# Nanobody designs against a DUF2283 domain-containing protein

The target was a DUF2283 domain-containing protein from an unclassified Methylobacterium.

Target sequence: MPKHYCLDPHDPYAEQEVLVEFQPTAAGLILISAIDECDEDILPDLVDAQCDDLRCELAMACRTTNGSGQLPGTTATPAG

Starting nanobody sequence: QVQLQESGGGLEQAGDSLRLSCAASGLTARYYVDGWFRQAPGKEREFVAYIRNGSGRTYYTNSVKGRFTISRDNAKNTVYLQMNSLKPEDTAVYYCARIEFDDGFNPDGMIDYWGQGTQVTVSS

Here is the predicted structure of the unmutated complex.
């Protein structure tokens, strides 16, 4: 079951982390738990925007961890 | 179909400050980040900072924390990177990026839009 350290959405200073357990599915990243430094699961306390922040952070990490984050991108030209 | 244009690069001395701008235009997805990446000669492109639309939450690579600040002006559809306390190791081409997500935040559904880059050179 994949886990990743993300910034704690309740920490306004963006210094503390939560260990997020998640599951990739065809419909998207499903959050299972978010364990803070006090060993408390804060996931039930998060609002939708905070959950989206975690899912964004996880998606960014998953792409980088899969070994493609080192690609110097060709400048992408949007298709018209 | 997002178009991005960086500006503000230049030659600076160590300890100086510089502000980069990235103007965005075009249609955009519901969920996205605006970010800055950089590539020094002979090195891989590295993440510098990004800011999430909606929440405005910011993220930084460790080597720039406390020195660089990412921000966004929604009225101008422009993202900024304020670079303070510049060091020679900050020398790189800086690329603005917008990365769009689908509703599920699937990594495979992410779409990247990149600017052409702006050179920042910091001399000691």
């Amino acid at each position: 079951m994949p886990k990743h350290y993300c910034l704690d959405p309740h920490d306004p200073y963006a210094e503390q982390e939560v260990l997020v357990e998640f599951q990739p599915t065809a419909a998207g990243l499903i959050l299972i738990s978010a364990i803070d430094e006090c060993d408390e699961d804060i996931l039930p306390d998060l609002v939708d925007a905070q959950c989206d922040d975690l899912r964004c952070e996880l998606a960014m990490a998953c792409r980088t961890t899969n070994g493609s984050g080192q690609l110097p991108g060709t400048t992408a030209t949007p298709a018209g | 179909q997002v178009q991005l244009q960086e500006s503000g690069g230049g030659l600076e001395q160590a300890g100086d400050s510089l502000r980069l701008s990235c103007a965005a235009s075009g249609l955009t997805a519901r969920y996205y980040v605006d970010g800055w990446f950089r590539q020094a000669p002979g090195k891989e492109r590295e993440f510098v900072a990004y800011i999430r639309n909606g929440s405005g939450r910011t993220y930084y690579t460790n080597s720039v924390k406390g020195r660089f600040t990412i921000s966004r002006d929604n009225a101008k559809n422009t993202v900024y990177l304020q670079m303070n306390s510049l060091k020679p190791e900050d020398t790189a081409v800086y690329y603005c990026a917008r990365i769009e997500f689908d509703d599920g935040f699937n990594p495979d559904g992410m779409i990247d839009y990149w600017g052409q880059g702006t050179q920042v050179t910091v001399s000691s």

All structures and changes in binding described here were computed, not measured.

## Aromatic and nonpolar contacts of CDR2 and CDR3

In the presence of Y to D at position 59 and F to L at position 101 of the binder (numbered sequentially), predicted binding appeared greatly diminished. Y59 in CDR2 had rested against target L7 and E57, and F101 in CDR3 against target helix residues C56, A59 and M60. No reliable complex was obtained, possibly because both rings were lost and a negative charge was introduced near target E57. The starting design remained the baseline.

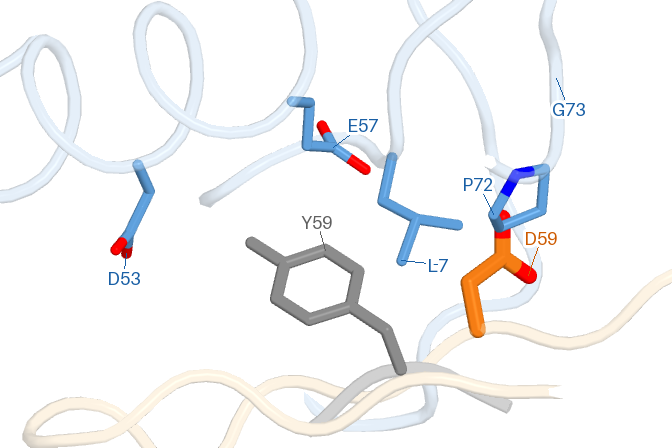
Y to D at position 59 near target L7, D53 and E57, with the old side chain in gray, the new one in orange and target residues in blue. These views use one predicted model apiece and draw its polar contacts as dashes; the description keeps to bonds found in a majority of the models.

Within the binder, F to L at position 101 with M to L at position 110 sharply decreased predicted affinity. F101 and M110 had jointly covered target A59 and M60, with M110 also reaching target R63. The mutant could not be placed reliably, suggesting that nonpolar character alone was not enough at this patch.

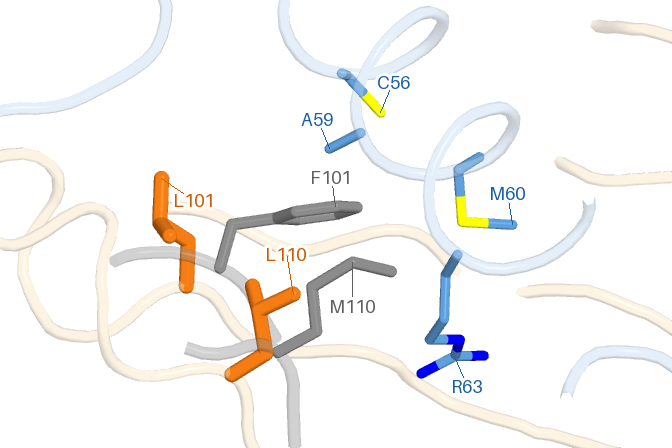
F to L at position 101 and M to L at position 110, with target C56, A59, M60 and R63.

The computed binding call for Y to L at position 50 with Y to N at position 59 was essentially no change. The binder shifted: residue 50 moved from target M60 to target P78, while N59 retained target L7. Binder R52 switched its salt bridge from target D53 to target E57. Rearrangement may have offset the lost packing, and neither mutation was kept.

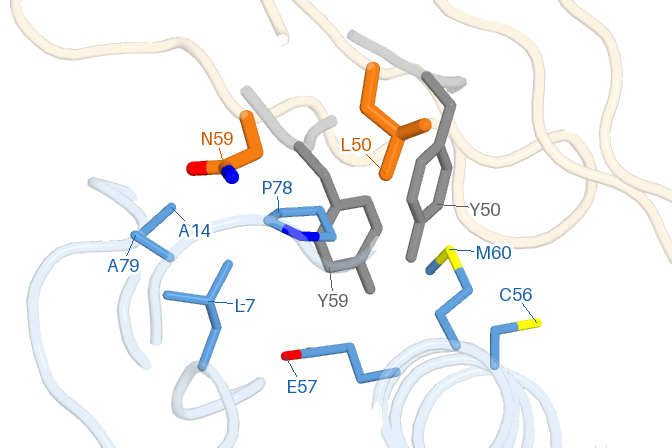
Y to L at position 50 and Y to N at position 59, with target L7, E57, M60 and P78.

The predicted effect of I to V at position 99 with P to A at position 107, judged against the baseline, was a large reduction in binding. I99 had touched target M60, and P107 had lain against target L29, A59 and C62. Both mutations trimmed nonpolar surface, and losing proline may have loosened CDR3, but the model was too uncertain to show this.

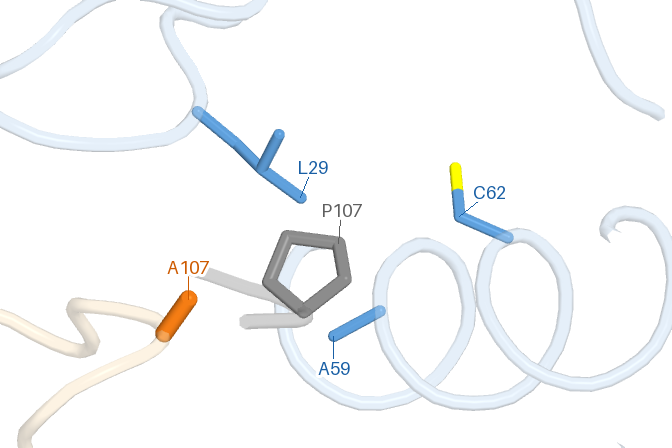
P to A at position 107, with target L29, A59 and C62.

With F to P at position 101 and F to W at position 105, modelled binding appeared much weaker. The phenylalanines had flanked target C56, with F105 also meeting target D52 and R55. No dependable structure emerged. Proline may have distorted the loop, or tryptophan may have crowded the helix.

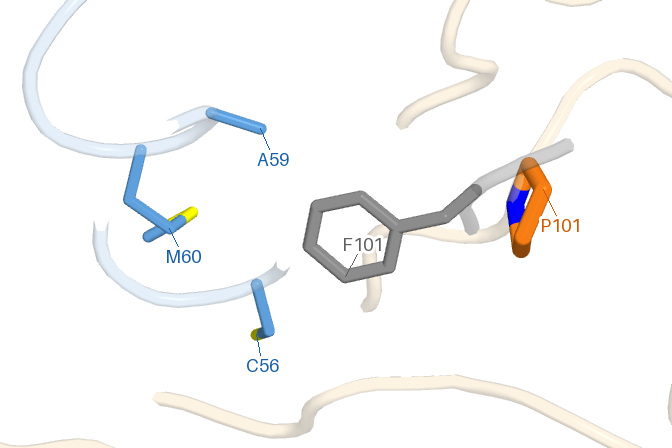
F to P at position 101, with target C56, A59 and M60.

## The CDR2 arginines and neighboring loops

Mutating R to Y at position 57 and M to R at position 110 greatly decreased expected affinity. R57 had donated hydrogen bonds to the target backbone at D8, P9 and D11, and M110 had covered target A59, M60 and R63. The new contacts were unresolved, although an arginine at 110 would plausibly be unwelcome on a nonpolar patch beside another positive charge.

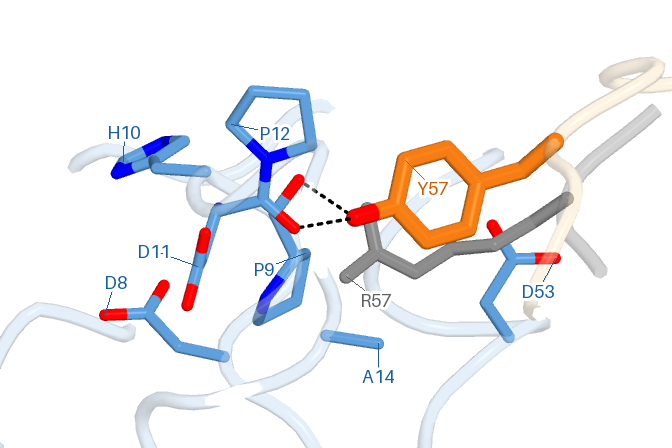
R to Y at position 57, with target D8, P9, D11 and A14.

The binding prediction for R to F at position 52 with M to I at position 110 was a gain. R52 had formed a salt bridge with target D53 and a hydrogen bond to the backbone of target A49. F52 instead lay across target D53, C56 and E57, while I110 kept the partners of methionine. The binder shifted, bringing its Y31, V33 and F47 against target D52, C56 and L71, respectively. Broader packing may have outweighed the lost polar bonds, though neither mutation was tested alone. This design became the baseline.

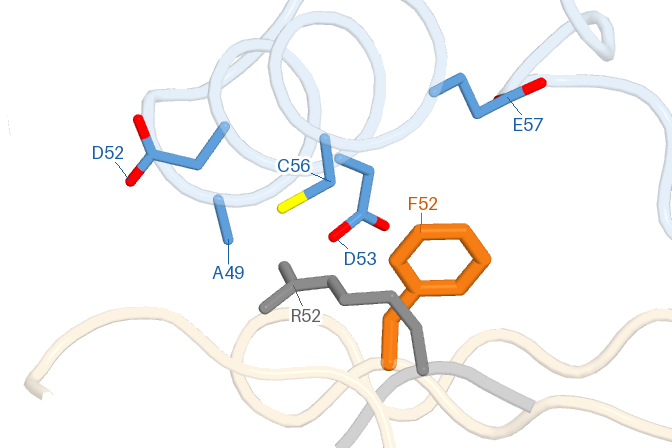
R to F at position 52, with target A49, D53, C56 and E57.

Against this baseline, the computed effect of Y to K at position 31 with G to W at position 104 was a reduction in binding. K31 in CDR1 still touched target D52. W104 preserved the backbone hydrogen bond with target L29 and added packing against target A27 and G28, while binder F47 lost target L71. These contacts did not clearly explain the decline.

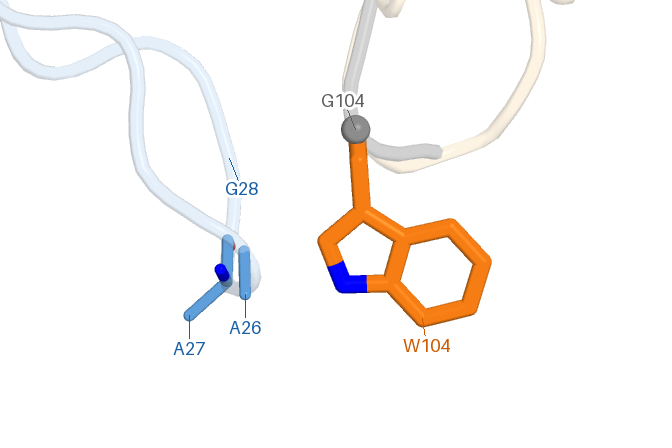
G to W at position 104, with target A26, A27 and G28.

In the presence of Y to N at position 50 and F to W at position 101, predicted binding appeared strongly diminished. Residue 50 moved from target P72 to target T75. W101 gained a hydrogen bond to the backbone of target C56 but gave up target A59. As the binder moved, its V33 and F52 both left target C56, suggesting that the new bond was poor compensation for disturbed packing.

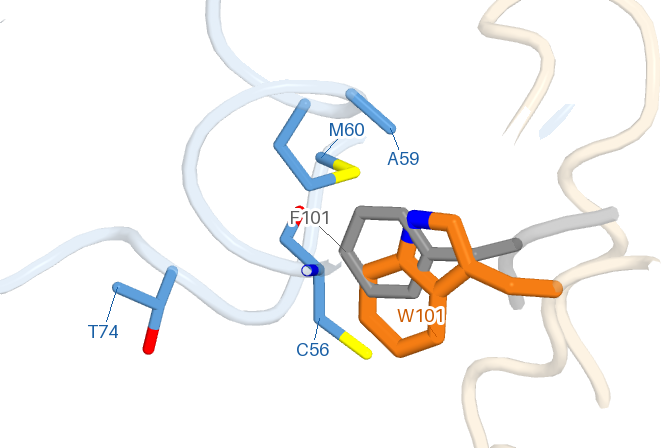
F to W at position 101, with target C56, A59, M60 and T74.

## Along the target helix from A49 to R63

Within the binder, G to S at position 54 with I to V at position 99 increased predicted affinity. G54 had only grazed target A49, whereas S54 settled against it, as did binder S55. V99 retained target M60, and framework residue F37 reached target G73. A closer fit around target A49 may have contributed, although the mutations were not separated. Both were carried into the baseline.

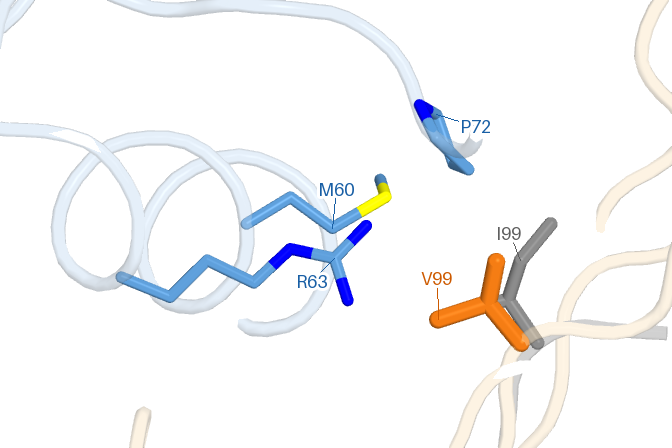
I to V at position 99, with target M60, R63 and P72.

The computed binding call for F to V at position 52 with G to I at position 104 was a large loss. F52 had spanned target D53, C56 and E57, while G104 had skimmed target A27, G28 and L29. No trustworthy arrangement was found. Valine may have been too short to replace the ring, and branched isoleucine may have strained CDR3.

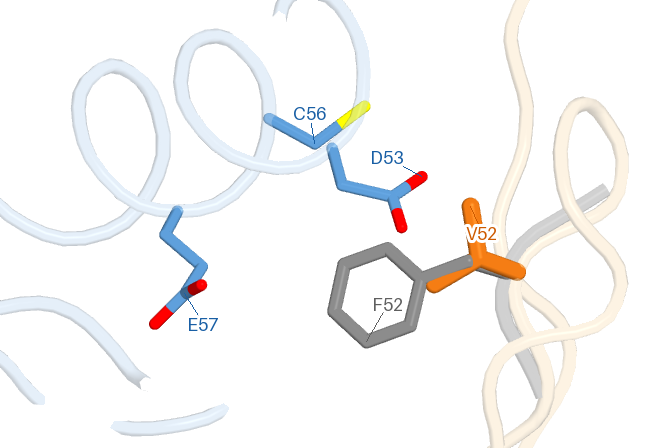
F to V at position 52, with target D53, C56 and E57.

Relative to the baseline, the expected effect of F to R at position 52 with P to I at position 107 was a steep reduction in binding. In the shifted complex, the restored arginine only brushed target D53 and C56, without recovering its salt bridge. I107 kept target C62 but lost the contact proline had made with target R63, and binder I110 left target M60. The value of arginine at 52 thus seemed to depend on the surrounding interface.

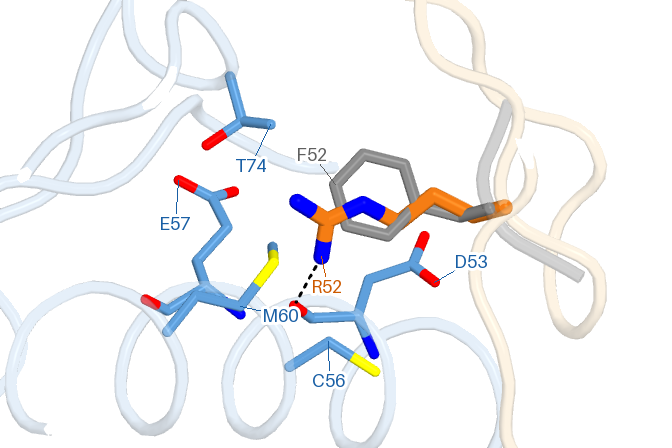
F to R at position 52, with target D53, C56 and E57.

With S to H at position 54 and F to Y at position 105, modelled binding appeared greatly diminished. H54 kept target A49 and added a hydrogen bond to target D53. Y105 formed one to target D52 but lost the packing of phenylalanine against target L29. The contacts did not account for so large a decline, although burying polar groups can cost more than their hydrogen bonds return.

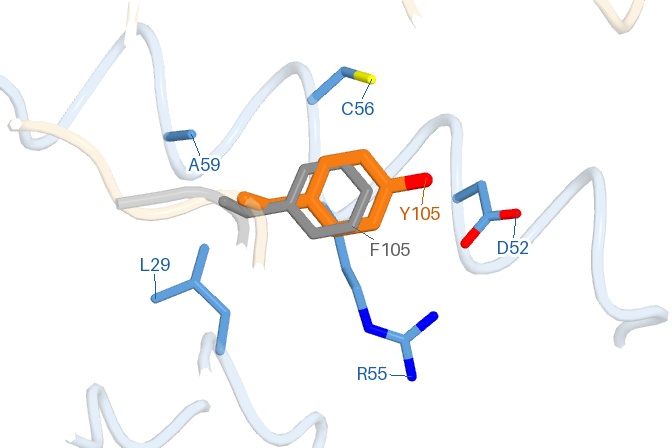
F to Y at position 105, with target L29, D52, R55 and C56.

Changing S to H at position 55 and P to L at position 107 sharply decreased computed affinity. H55 touched target D53 without the hydrogen bond that serine had made, and L107 exchanged target R63 for target A59. The binder shifted, gaining hydrogen bonds elsewhere but losing packing at its V33, F37 and F52. Either larger side chain may have displaced it.

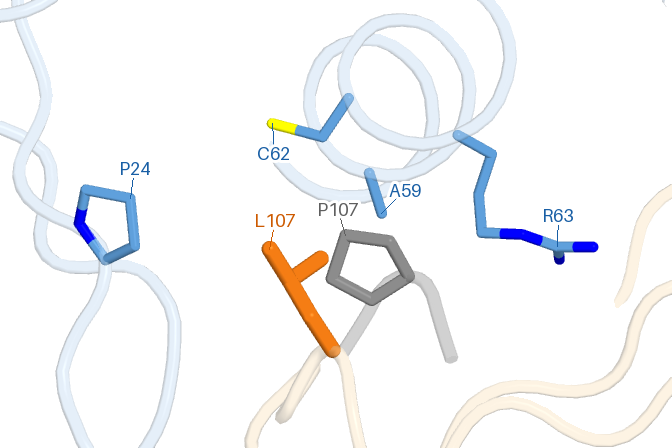
P to L at position 107, with target A59, C62 and R63.

## The target helix and adjoining loops

The binding prediction for Y to N at position 31 with F to Q at position 105 was a large loss. Both rings had met target D52, and F105 had also covered target L29, R55 and C56. The binder's position became uncertain, perhaps because polar amides could not replace the broad aromatic surfaces.

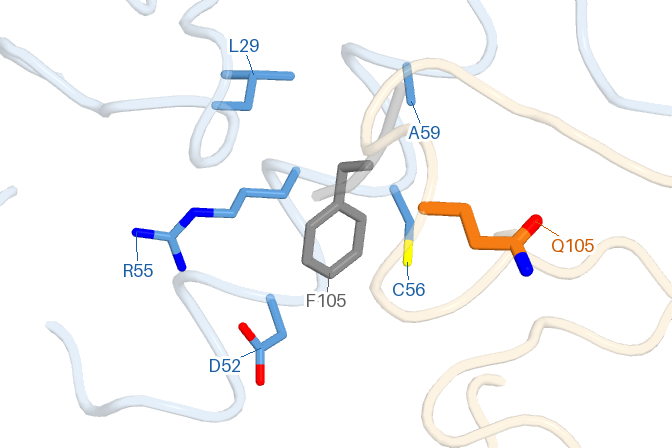
F to Q at position 105, with target L29, D52, R55 and C56.

Judged against the baseline, the predicted effect of R to F at position 57 with I to T at position 111 was an improvement in binding. Residue 57 exchanged hydrogen bonds to the backbone of target D8, P9 and D11 for packing against target L7, P9 and A14, a nonpolar group suited to a phenyl ring. Residue 111 made no persistent target contact before or after, so F57 offered the more direct explanation, although an indirect effect of T111 remained possible. Both mutations entered the baseline.

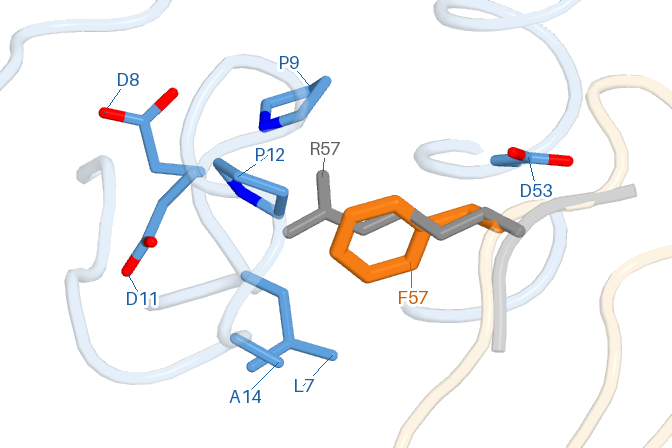
R to F at position 57, with target L7, D8, P9, D11 and A14.

In the presence of S to P at position 54 and I to V at position 110, predicted binding appeared diminished. P54 no longer held target A49, and the shorter V110 kept target A59 and R63 but missed target M60. Binder V33 and S55 also lost packing, suggesting a looser fit along the helix. Neither mutation was kept.

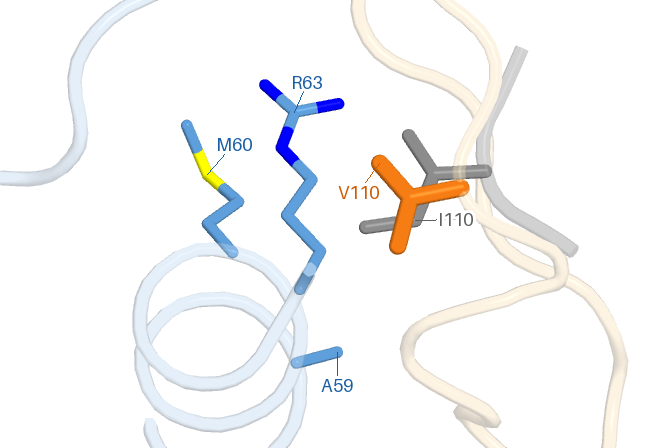
I to V at position 110, with target A59, M60 and R63.

## The interface as a whole

The best design was predicted to bind far better than the starting nanobody, with a confidently modelled interface. It carried R to F at positions 52 and 57, G to S at position 54, I to V at position 99, M to I at position 110 and I to T at position 111.

Final sequence: QVQLQESGGGLEQAGDSLRLSCAASGLTARYYVDGWFRQAPGKEREFVAYIFNSSGFTYYTNSVKGRFTISRDNAKNTVYLQMNSLKPEDTAVYYCARVEFDDGFNPDGITDYWGQGTQVTVSS

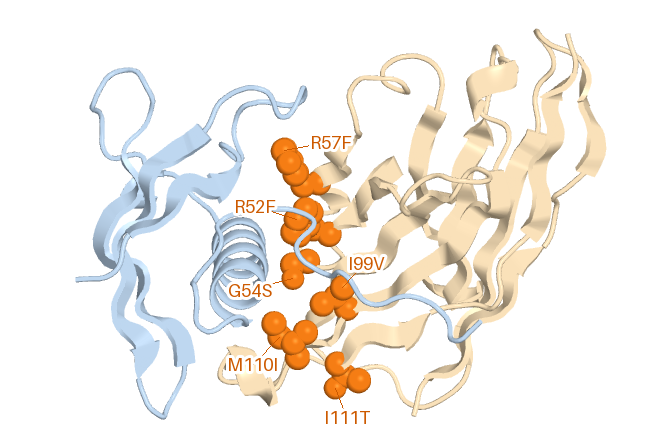
The final complex, with the target in pale blue, the binder in pale orange and side chains differing from the start as orange spheres.

The predictions favored close, largely nonpolar coverage of the target helix from A49 to R63, although mutations always came in pairs and preferences at single positions remained inferences. Binder F52, F101 and F105 surrounded target C56 with support from binder V33, while binder V99, F101 and I110 covered target M60. A further phenylalanine at binder position 57 suited target L7, P9 and A14. Small serines at binder positions 54 and 55 fitted beside target A49, and binder P107 lay against target C62 and R63. The retained polar links joined binder S55 to target D53 and binder D112 to target R63.

The predictions disfavored every design that replaced binder F101, F105 or P107, even with similar residues, as well as those that removed F52 or Y31, enlarged G104 or put histidine at position 54 or 55. Binder positions 50 and 59 tolerated one joint replacement, without benefit. Overall, the models favored phenyl rings and fitted aliphatic side chains at the core, small residues at its edges, and avoiding extra bulk or hydrogen bonds that came at the expense of packing.